# Shaping a nanobody to a Bacteroidota sigma factor sensor

A methionine sits near the end of a helix in this target, offering a greasy side chain beside the backbone of a short loop. It belongs to a mostly helical site that mixes hydrophobic patches with charged residues. The protein is a sensor of an ECF-type sigma factor from Bacteroidota, possibly just one domain of it, and the binder is a 119-residue nanobody.

Target: MKKIFLLFGFITFATLLTEAQVTGNERIGEKIRSLEIGYLTKQLQLTPQEAEKFWPVFNQYRKETRAIMLDEKLTDQLEIDQKLLDVRKKYKKNFTAILGADRAQEVYDSEDRFKALVRKEMNRRIKARQERKNN

Starting nanobody: EVQLLESGGGLVQPGGSLRLSCAASGRSLVKLDMAWFRQAPGKERELVSEITIGGRTNYADSVKGRFTISRDNSKNTLYLQMNSLKPEDTAVYYCNALFWVGWNISQYWGQGTLVTVSS

Folding the sequences together gives this model.
Amino acid sequence: MKKIFLLFGFITFATLLTEAQVTGNERIGEKIRSLEIGYLTKQLQLTPQEAEKFWPVFNQYRKETRAIMLDEKLTDQLEIDQKLLDVRKKYKKNFTAILGADRAQEVYDSEDRFKALVRKEMNRRIKARQERKNN
Amino acid sequence: EVQLLESGGGLVQPGGSLRLSCAASGRSLVKLDMAWFRQAPGKERELVSEITIGGRTNYADSVKGRFTISRDNSKNTLYLQMNSLKPEDTAVYYCNALFWVGWNISQYWGQGTLVTVSS
């Protein structure tokens, strides 16, 4: 069940990314947000009540990590790693209050897995297109 | 805005070596997932090698053991060391970068550098 939903989400994601240009820049933020919301909701098994509390906190967490990544004065890898870890430590308390300790840690593990899956699918976009053509 | 400029391509004999460079500007490459792609005449662009922000590397089967991807953060430059080159490695090589921040992914490409492997 869980694997089937992940694979279906990735096929949809790969289709959305197959329009990436050979050259030039692309922003796909709204599509990525929707996919991550679905992925995290499933992975964390959020109830409606938990989701109502969780998403505002997660959005604020993401705003803080985004600010670190966009700060052009931060170019030292260890300093960046420390600042990102500090944000995660800060927000883990909030996630624990909503989800309990076990699922609070799963927030960060799921975020890391989602990012890795997205990178993998972007690198495979030509392969997914070729498989569709062969079927 | 990230800009990528490849260099180091050229003509080389089979068995030879080349080192490709990709100078990045506009953003520190410590914040980018980076890769090399190549496109041979009449073929689709294919992944050659990639390096993530965390330093994890991956290689296409056809280049494993012969190519090495690396980066020099102080020069903001990605490299591809290509050894034991074969005629089938002849292609235009492209630098690629992904910037994942918040809910957004931005993708950037260089203009390419030609590698020709022939006698």
């Amino acid at each position: 069940m869980k694997k089937i939903f992940l694979l279906f989400g990735f096929i949809t994601f790969a289709t959305l990314l197959t329009e990436a240009q050979v050259t030039g820049n692309e922003r796909i933020g709204e599509k990525i947000r929707s996919l991550e919301i679905g992925y995290l909701t499933k992975q964390l098994q959020l109830t409606p009540q938990e989701a109502e509390k969780f998403w505002p906190v997660f959005n604020q967490y993401r705003k803080e990590t985004r600010a670190i990544m966009l700060d052009e004065k931060l170019t030292d890898q260890l300093e960046i790693d420390q600042k990102l870890l500090d944000v995660r430590k800060k927000y883990k308390k909030n996630f624990t209050a909503i989800l309990g300790a076990d699922r609070a840690q799963e927030v960060y593990d799921s975020e890391d897995r989602f990012k890795a899956l997205v990178r993998k699918e972007m690198n495979r976009r030509i392969k997914a297109r070729q498989e569709r053509k062969n079927n | 805005e990230v800009q990528l400029l490849e260099s180091g391509g050229g003509l080389v004999q089979p068995g030879g070596s080349l080192r490709l460079s990709c100078a990045a500007s506009g953003r520190s490459l410590v914040k980018l997932d980076m890769a090399w792609f190549r496109q041979a005449p009449g073929k689709e662009r294919e992944l050659v090698s990639e390096i993530t922000i965390g330093g994890r590397t991956n290689y296409a089967d056809s280049v494993k053991g012969r190519f090495t991807i690396s980066r020099d953060n102080s020069k903001n430059t990605l490299y591809l060391q290509m050894n034991s080159l074969k005629p089938e490695d002849t292609a235009v090589y492209y630098c690629n970068a992904l910037f994942w921040v918040g809910w957004n992914i931005s993708q950037y490409w260089g203009q390419g550098t030609l590698v020709t492997v022939s006698s």

All structures and binding changes here are computed estimates, and none has been tested in the lab. Numbering runs sequentially along each chain, without an antibody scheme. Each candidate is built on the best design so far and compared with it.

## 1. What do Phe99Met and Asn104Arg do together?

Result: The pair ranks worse. In the binder's CDR3, Phe99 packs against the target's Leu70, while Asn104 only grazes its Gly29. The candidate has no reliable modelled pose, so neither replacement can be singled out.

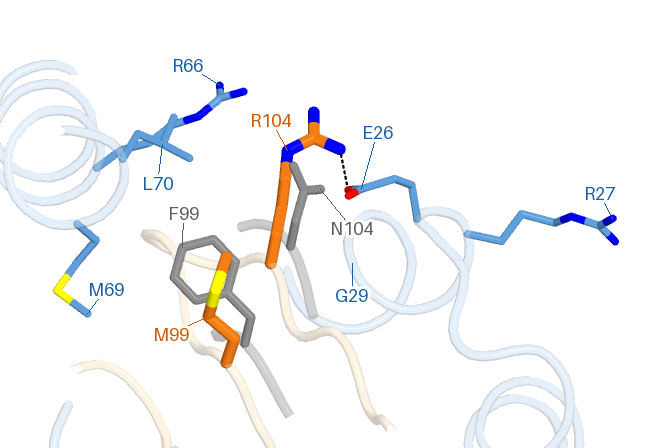
Phe99Met and Asn104Arg near target Gly29, Met69 and Leu70, with old side chains gray, new ones orange and target residues blue. Here and below, any dashes link polar atoms that lie close in one sampled model; the description keeps to bonds found in a majority of the models.

## 2. How does Val30Met fare in CDR1?

Result: Computed binding goes down. Valine and methionine both rest on the target's Gln77. The longer, more flexible chain finds no new partner, which may make it costlier to hold in place.

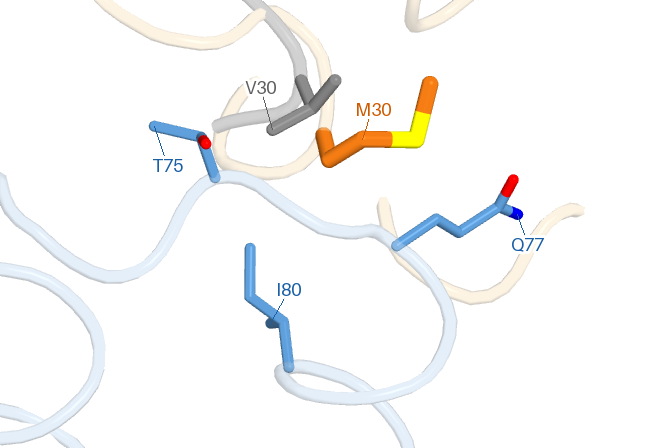
Val30Met beside target Thr75, Gln77 and Ile80.

## 3. What happens with Phe99Lys?

Result: It is predicted to bind worse. Lysine gives up the ring's contact with target Leu70 and finds no lasting substitute. The binder's Val30 and Trp103 gain contacts, including a hydrogen bond from Trp103 to target Glu36, but these apparently cannot make up for the lost hydrophobic packing.

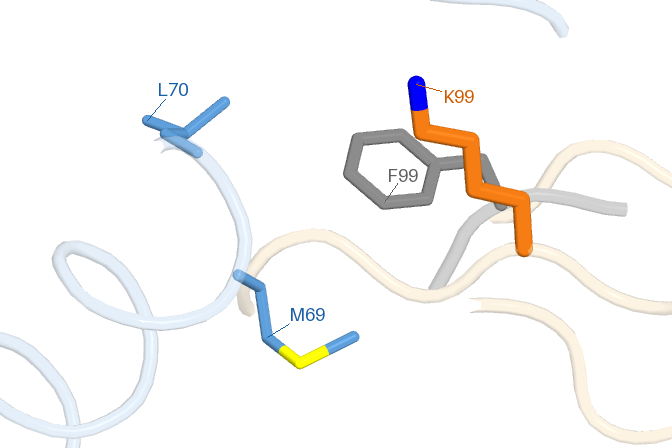
Phe99Lys beside target Met69 and Leu70.

## 4. What does Tyr108Ser change?

Result: The candidate ranks far worse, and its placement becomes uncertain. Tyr108 has no steady hold on the target at this stage, so contacts do not explain the drop. The ring may help support the binder's own CDR3.

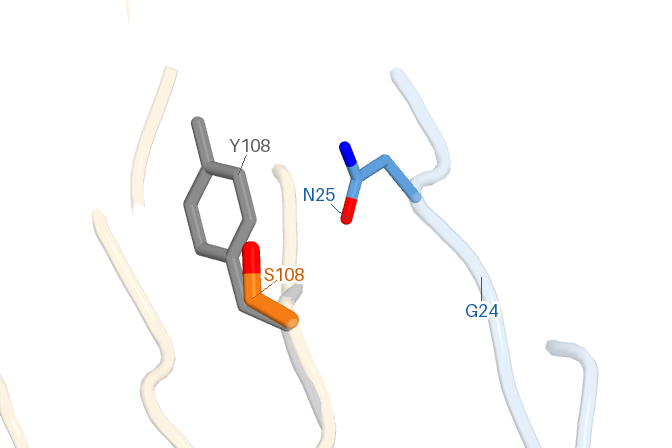
Tyr108Ser laid onto the earlier design's pose, near target Gly24 and Asn25.

## 5. How does the complex respond to Lys31Asn?

Result: Computed binding falls sharply, leaving no dependable pose. In CDR1, Lys31 hydrogen-bonds to the backbone of target Met69, Asp71 and Leu74 while lying against Met69 and Ile80. A lysine's charged tip suits the carbonyls exposed where a helix ends. Asparagine is neutral and probably too short to do the same job.

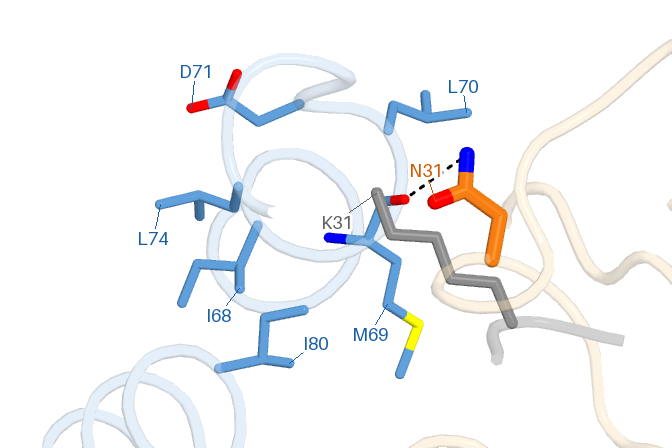
Lys31Asn among target Met69, Asp71, Leu74 and Ile80.

## 6. What is the effect of Ile105Phe?

Result: The replacement is predicted to destabilize the complex. Isoleucine at this CDR3 position packs against target Ile32 and Met122. Phenylalanine keeps both and adds Val118, so extra contact is no guarantee of improvement. The rigid ring may fit the space awkwardly.

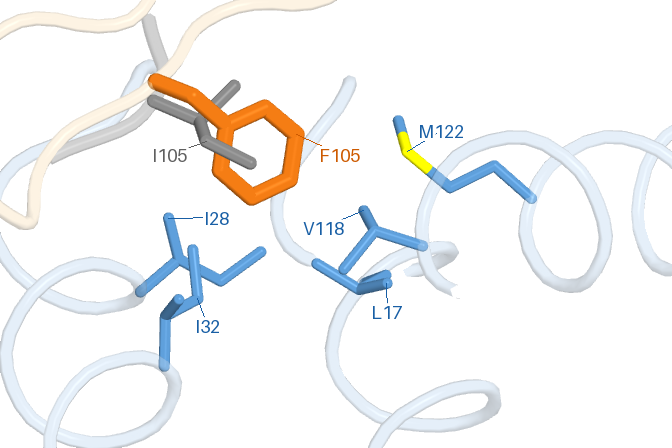
Ile105Phe among target Ile32, Val118 and Met122.

## 7. Where does Ser106Gln lead?

Result: It ranks better and becomes the best design so far. Neither serine nor glutamine at this CDR3 position touches the target consistently, so the contacts leave the gain unexplained.

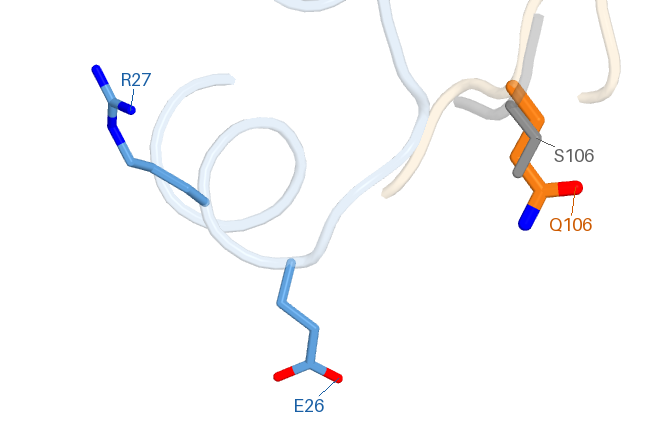
Ser106Gln near target Glu26 and Arg27.

## 8. How do Thr52Ser and Leu98Phe fare?

Result: Together they are predicted to bind worse. In CDR2, serine loses threonine's faint touch on target Arg119. In CDR3, phenylalanine keeps leucine's contact with target Met122 but also lets go of Arg119.

Elsewhere, the binder's Asp33 gains a salt bridge to target Lys115, and its Trp103 trades target Ile37 for Gly29, which its Asn104 releases. Reduced packing around Arg119 could matter, but either replacement might be responsible. Both are dropped.

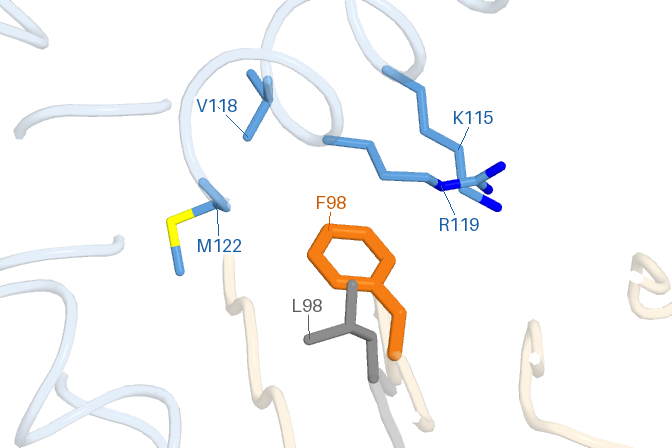
Leu98Phe beside target Val118, Arg119 and Met122.

## 9. What comes of Ser28Thr with Ile105Val?

Result: Computed binding goes up, and both replacements carry forward. In CDR1, threonine's extra methyl turns a glancing touch on target Thr75 into packing, and the binder's Lys31 now also rests on target Leu74.

In CDR3, valine keeps target Ile32 and exchanges Met122 for Ile28. A compact branched side chain may suit this hydrophobic patch, though the gain belongs to the pair.

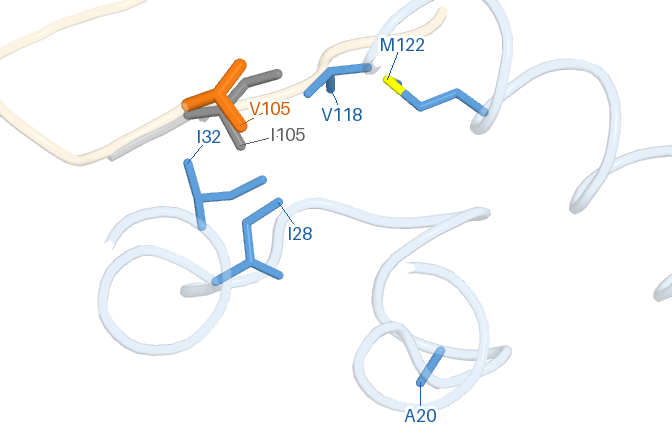
Ile105Val among target Ile28, Ile32 and Met122.

## 10. What do Gly102Phe and Val105Ala do?

Result: This candidate ranks far worse and has no trustworthy pose. The backbone of CDR3's Gly102 normally hydrogen-bonds to target Arg62, and a large ring could crowd that close approach. Alanine, meanwhile, removes the branches that reach target Ile28 and Ile32. Either could contribute.

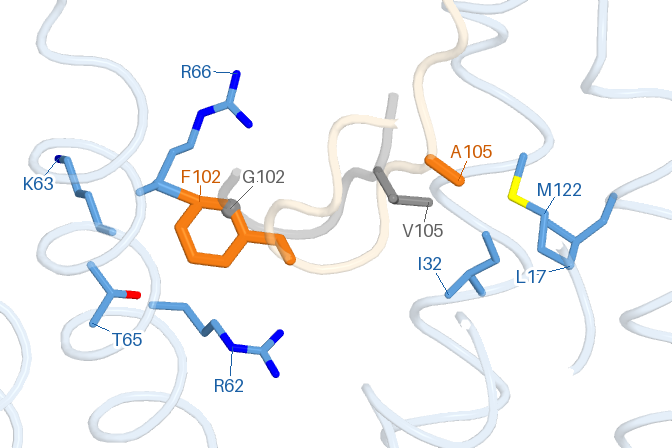
Gly102Phe and Val105Ala near target Ile32, Arg62 and Arg66.

## 11. How does Ile53Val with Gly102Ser compare?

Result: The pair is predicted to destabilize the complex. Isoleucine in CDR2 packs against target Met69, whereas the shorter valine merely brushes Met69 and Asp81. Ser102 meets target Arg66 but loses the backbone hydrogen bond to Arg62, and the binder's Trp103 also comes off Arg62. Contacts thin at both sites, so the cause is ambiguous.

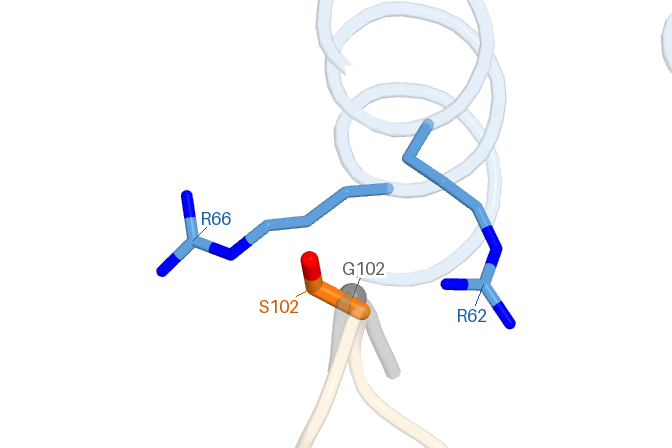
Gly102Ser beside target Arg62 and Arg66.

## 12. What does Gly54Asn do by itself?

Result: The ranking stays about the same, and the replacement is not kept. Neither residue at this CDR2 position makes a lasting target contact, consistent with a spot that has room for a small polar group.

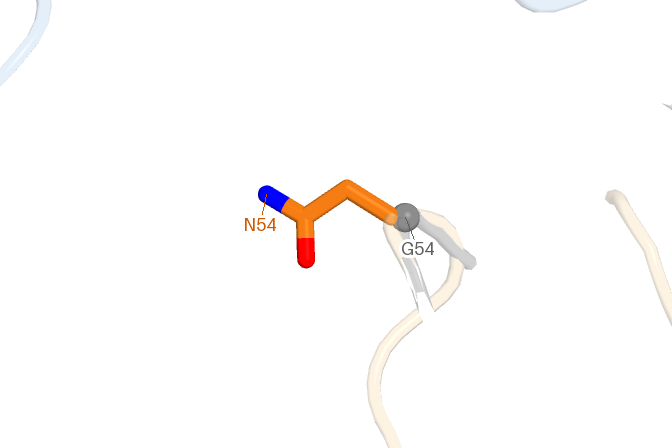
Gly54Asn, with no target residue close enough to draw.

## 13. What follows from Trp103His?

Result: It is predicted to bind much worse. Tryptophan in CDR3 spreads across target Arg33, Glu36, Ile37, Phe58 and Arg62. Histidine keeps only Arg33 and picks up Gly29.

The binder's Gly102 also loses its hydrogen bond to target Arg62, its Lys31 leaves target Leu74, and its Tyr108 loses a contact it had acquired with target Asn25. Val105 does reach target Met122, but the smaller, more polar ring seems unable to anchor the loop as tryptophan does.

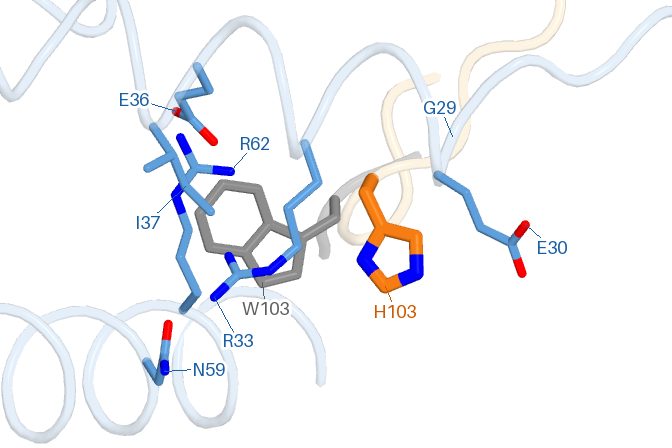
Trp103His among target Arg33, Glu36, Ile37 and Arg62.

## 14. How do Thr28Ser and Gly102Ser behave together?

Result: Computed binding drops steeply. Returning to serine at 28 leaves just a faint touch on target Thr75, and the binder's Lys31 loses target Leu74, reversing the CDR1 changes of candidate 9. Ser102 keeps the backbone bond to target Arg62 this time and touches Arg66, yet the binder's Trp103 again loses Arg62. Both replacements may share the cost.

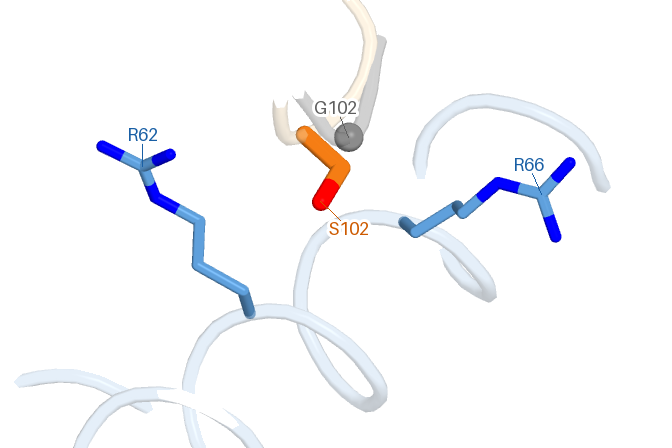
Gly102Ser with target Arg62 and Arg66.

## 15. What about Lys31Gln and Val101Leu?

Result: The pair ranks far worse, with no convincing pose. Glutamine is longer than the asparagine tried earlier but still lacks lysine's charge for the target's backbone carbonyls. Leucine adds bulk where CDR3's Val101 packs against target Arg66 and Leu70. Candidate 5 makes the loss of lysine a plausible cause, without clearing leucine.

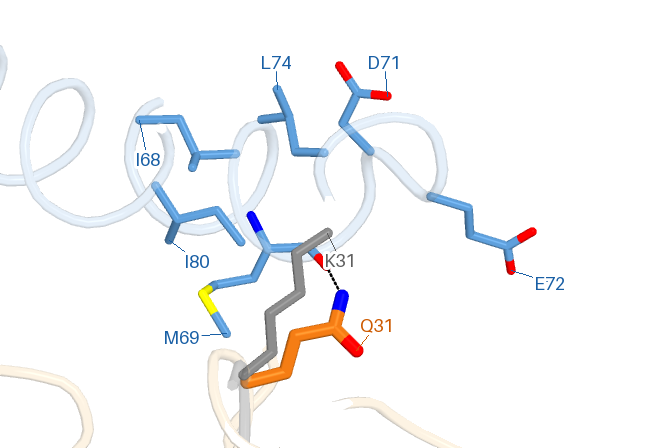
Lys31Gln among target Met69, Asp71, Leu74 and Ile80.

## 16. What do Ile53Met and Gly54Asn do as a pair?

Result: They are predicted to stabilize the complex, making this the best design so far. Methionine packs on target Met69 as isoleucine did, and Asn54 now lightly touches target Gln77. Since Gly54Asn alone changed little, the gain probably depends on methionine, by itself or with its neighbor. Its flexible chain may settle more comfortably against Met69.

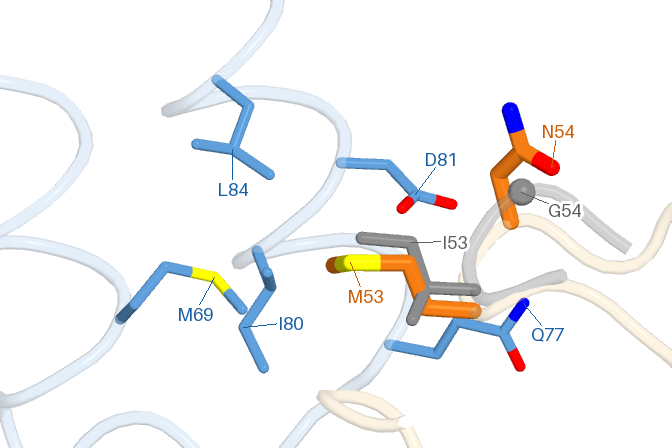
Ile53Met and Gly54Asn near target Met69, Gln77 and Ile80.

## 17. How do Val30Tyr and Gly55Ile compare?

Result: Computed binding goes down. Tyrosine rests on target Gln77 just as valine does, isoleucine in CDR2 gains only a slight touch on the same residue, and the binder's Lys31 loses target Leu74. Added bulk may shift CDR1, though the two replacements cannot be separated.

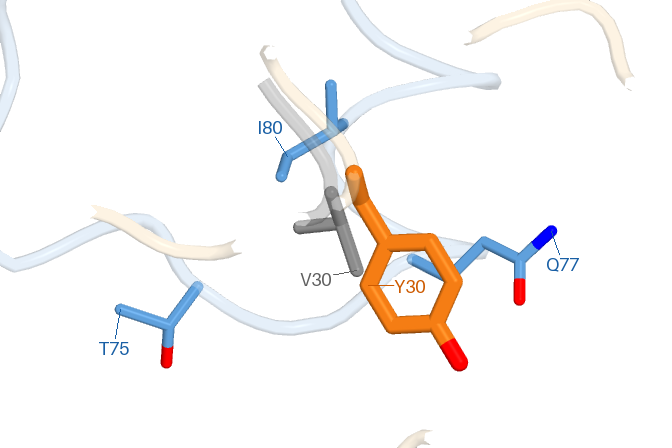
Val30Tyr beside target Thr75, Gln77 and Ile80.

## 18. What happens with Gly102Ser and Asn104Asp?

Result: The candidate is predicted to bind worse and is set aside. Ser102 keeps the backbone bond to target Arg62 and touches Arg66, while the binder's Trp103 once more loses Arg62. Aspartate packs on target Gly29, where asparagine only grazed Gly29 and Glu30, but brings negative charge to an acidic neighborhood. Every Gly102Ser candidate ranks worse, which points toward glycine, although serine is never tried alone.

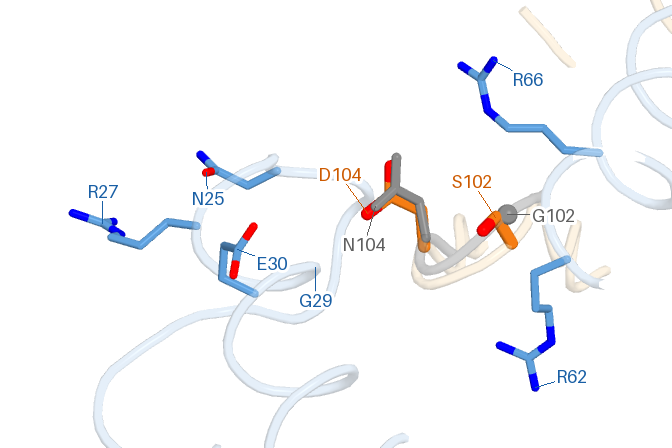
Gly102Ser and Asn104Asp near target Gly29, Glu30, Arg62 and Arg66.

## What this target wants from a binder

The best design overall is candidate 16, which carries Ser28Thr, Ile53Met, Gly54Asn, Ile105Val and Ser106Gln. It ranks far better than the start, and its interface is predicted with confidence.

Final nanobody: EVQLLESGGGLVQPGGSLRLSCAASGRTLVKLDMAWFRQAPGKERELVSEITMNGRTNYADSVKGRFTISRDNSKNTLYLQMNSLKPEDTAVYYCNALFWVGWNVQQYWGQGTLVTVSS

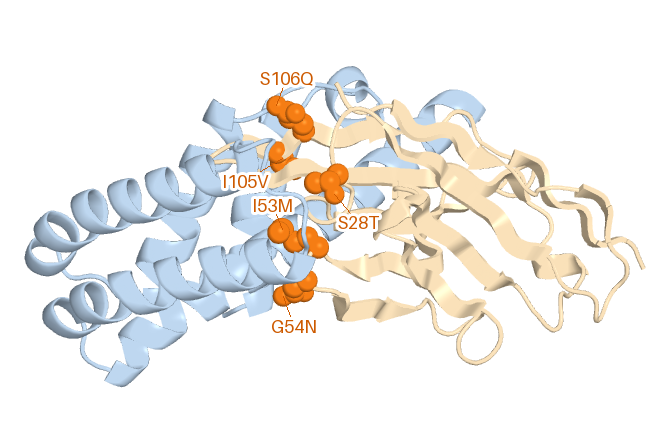
The final complex, with the target pale blue, the binder pale orange and side chains that differ from the start as orange spheres.

The predictions favor two anchors on the binder: Lys31, whose long, charged side chain reaches the target backbone around Met69 to Leu74, and Trp103, whose broad ring spans target Arg33, Ile37, Phe58 and Arg62. Next to the tryptophan, they favor glycine at 102.

Around these, the preferred designs place hydrophobic side chains on the target: Phe99 and Val101 on Leu70, Met53 on Met69, Leu98 on Met122, Trp100 on Val118 and Val105 on Ile32. Compact branched residues suit CDR1, with Thr28 on target Thr75 and Val30 on target Gln77. Tyr108 and Gln106 are also favored, for reasons the contacts do not reveal.

The modelled interface further includes salt bridges from binder Asp33 and Glu50 to target Arg119, and framework hydrogen bonds to target Gln77, Gln130 and Asn25. These binder positions go untested, as does Glu44, which sits close to the like charge of target Glu131.

The predictions argue against shortening or neutralizing Lys31, shrinking Trp103 or Tyr108, putting a charge at 99, and adding bulk at 30 or 105. Side chains at 102 also look unfavorable, though that evidence comes only from paired replacements.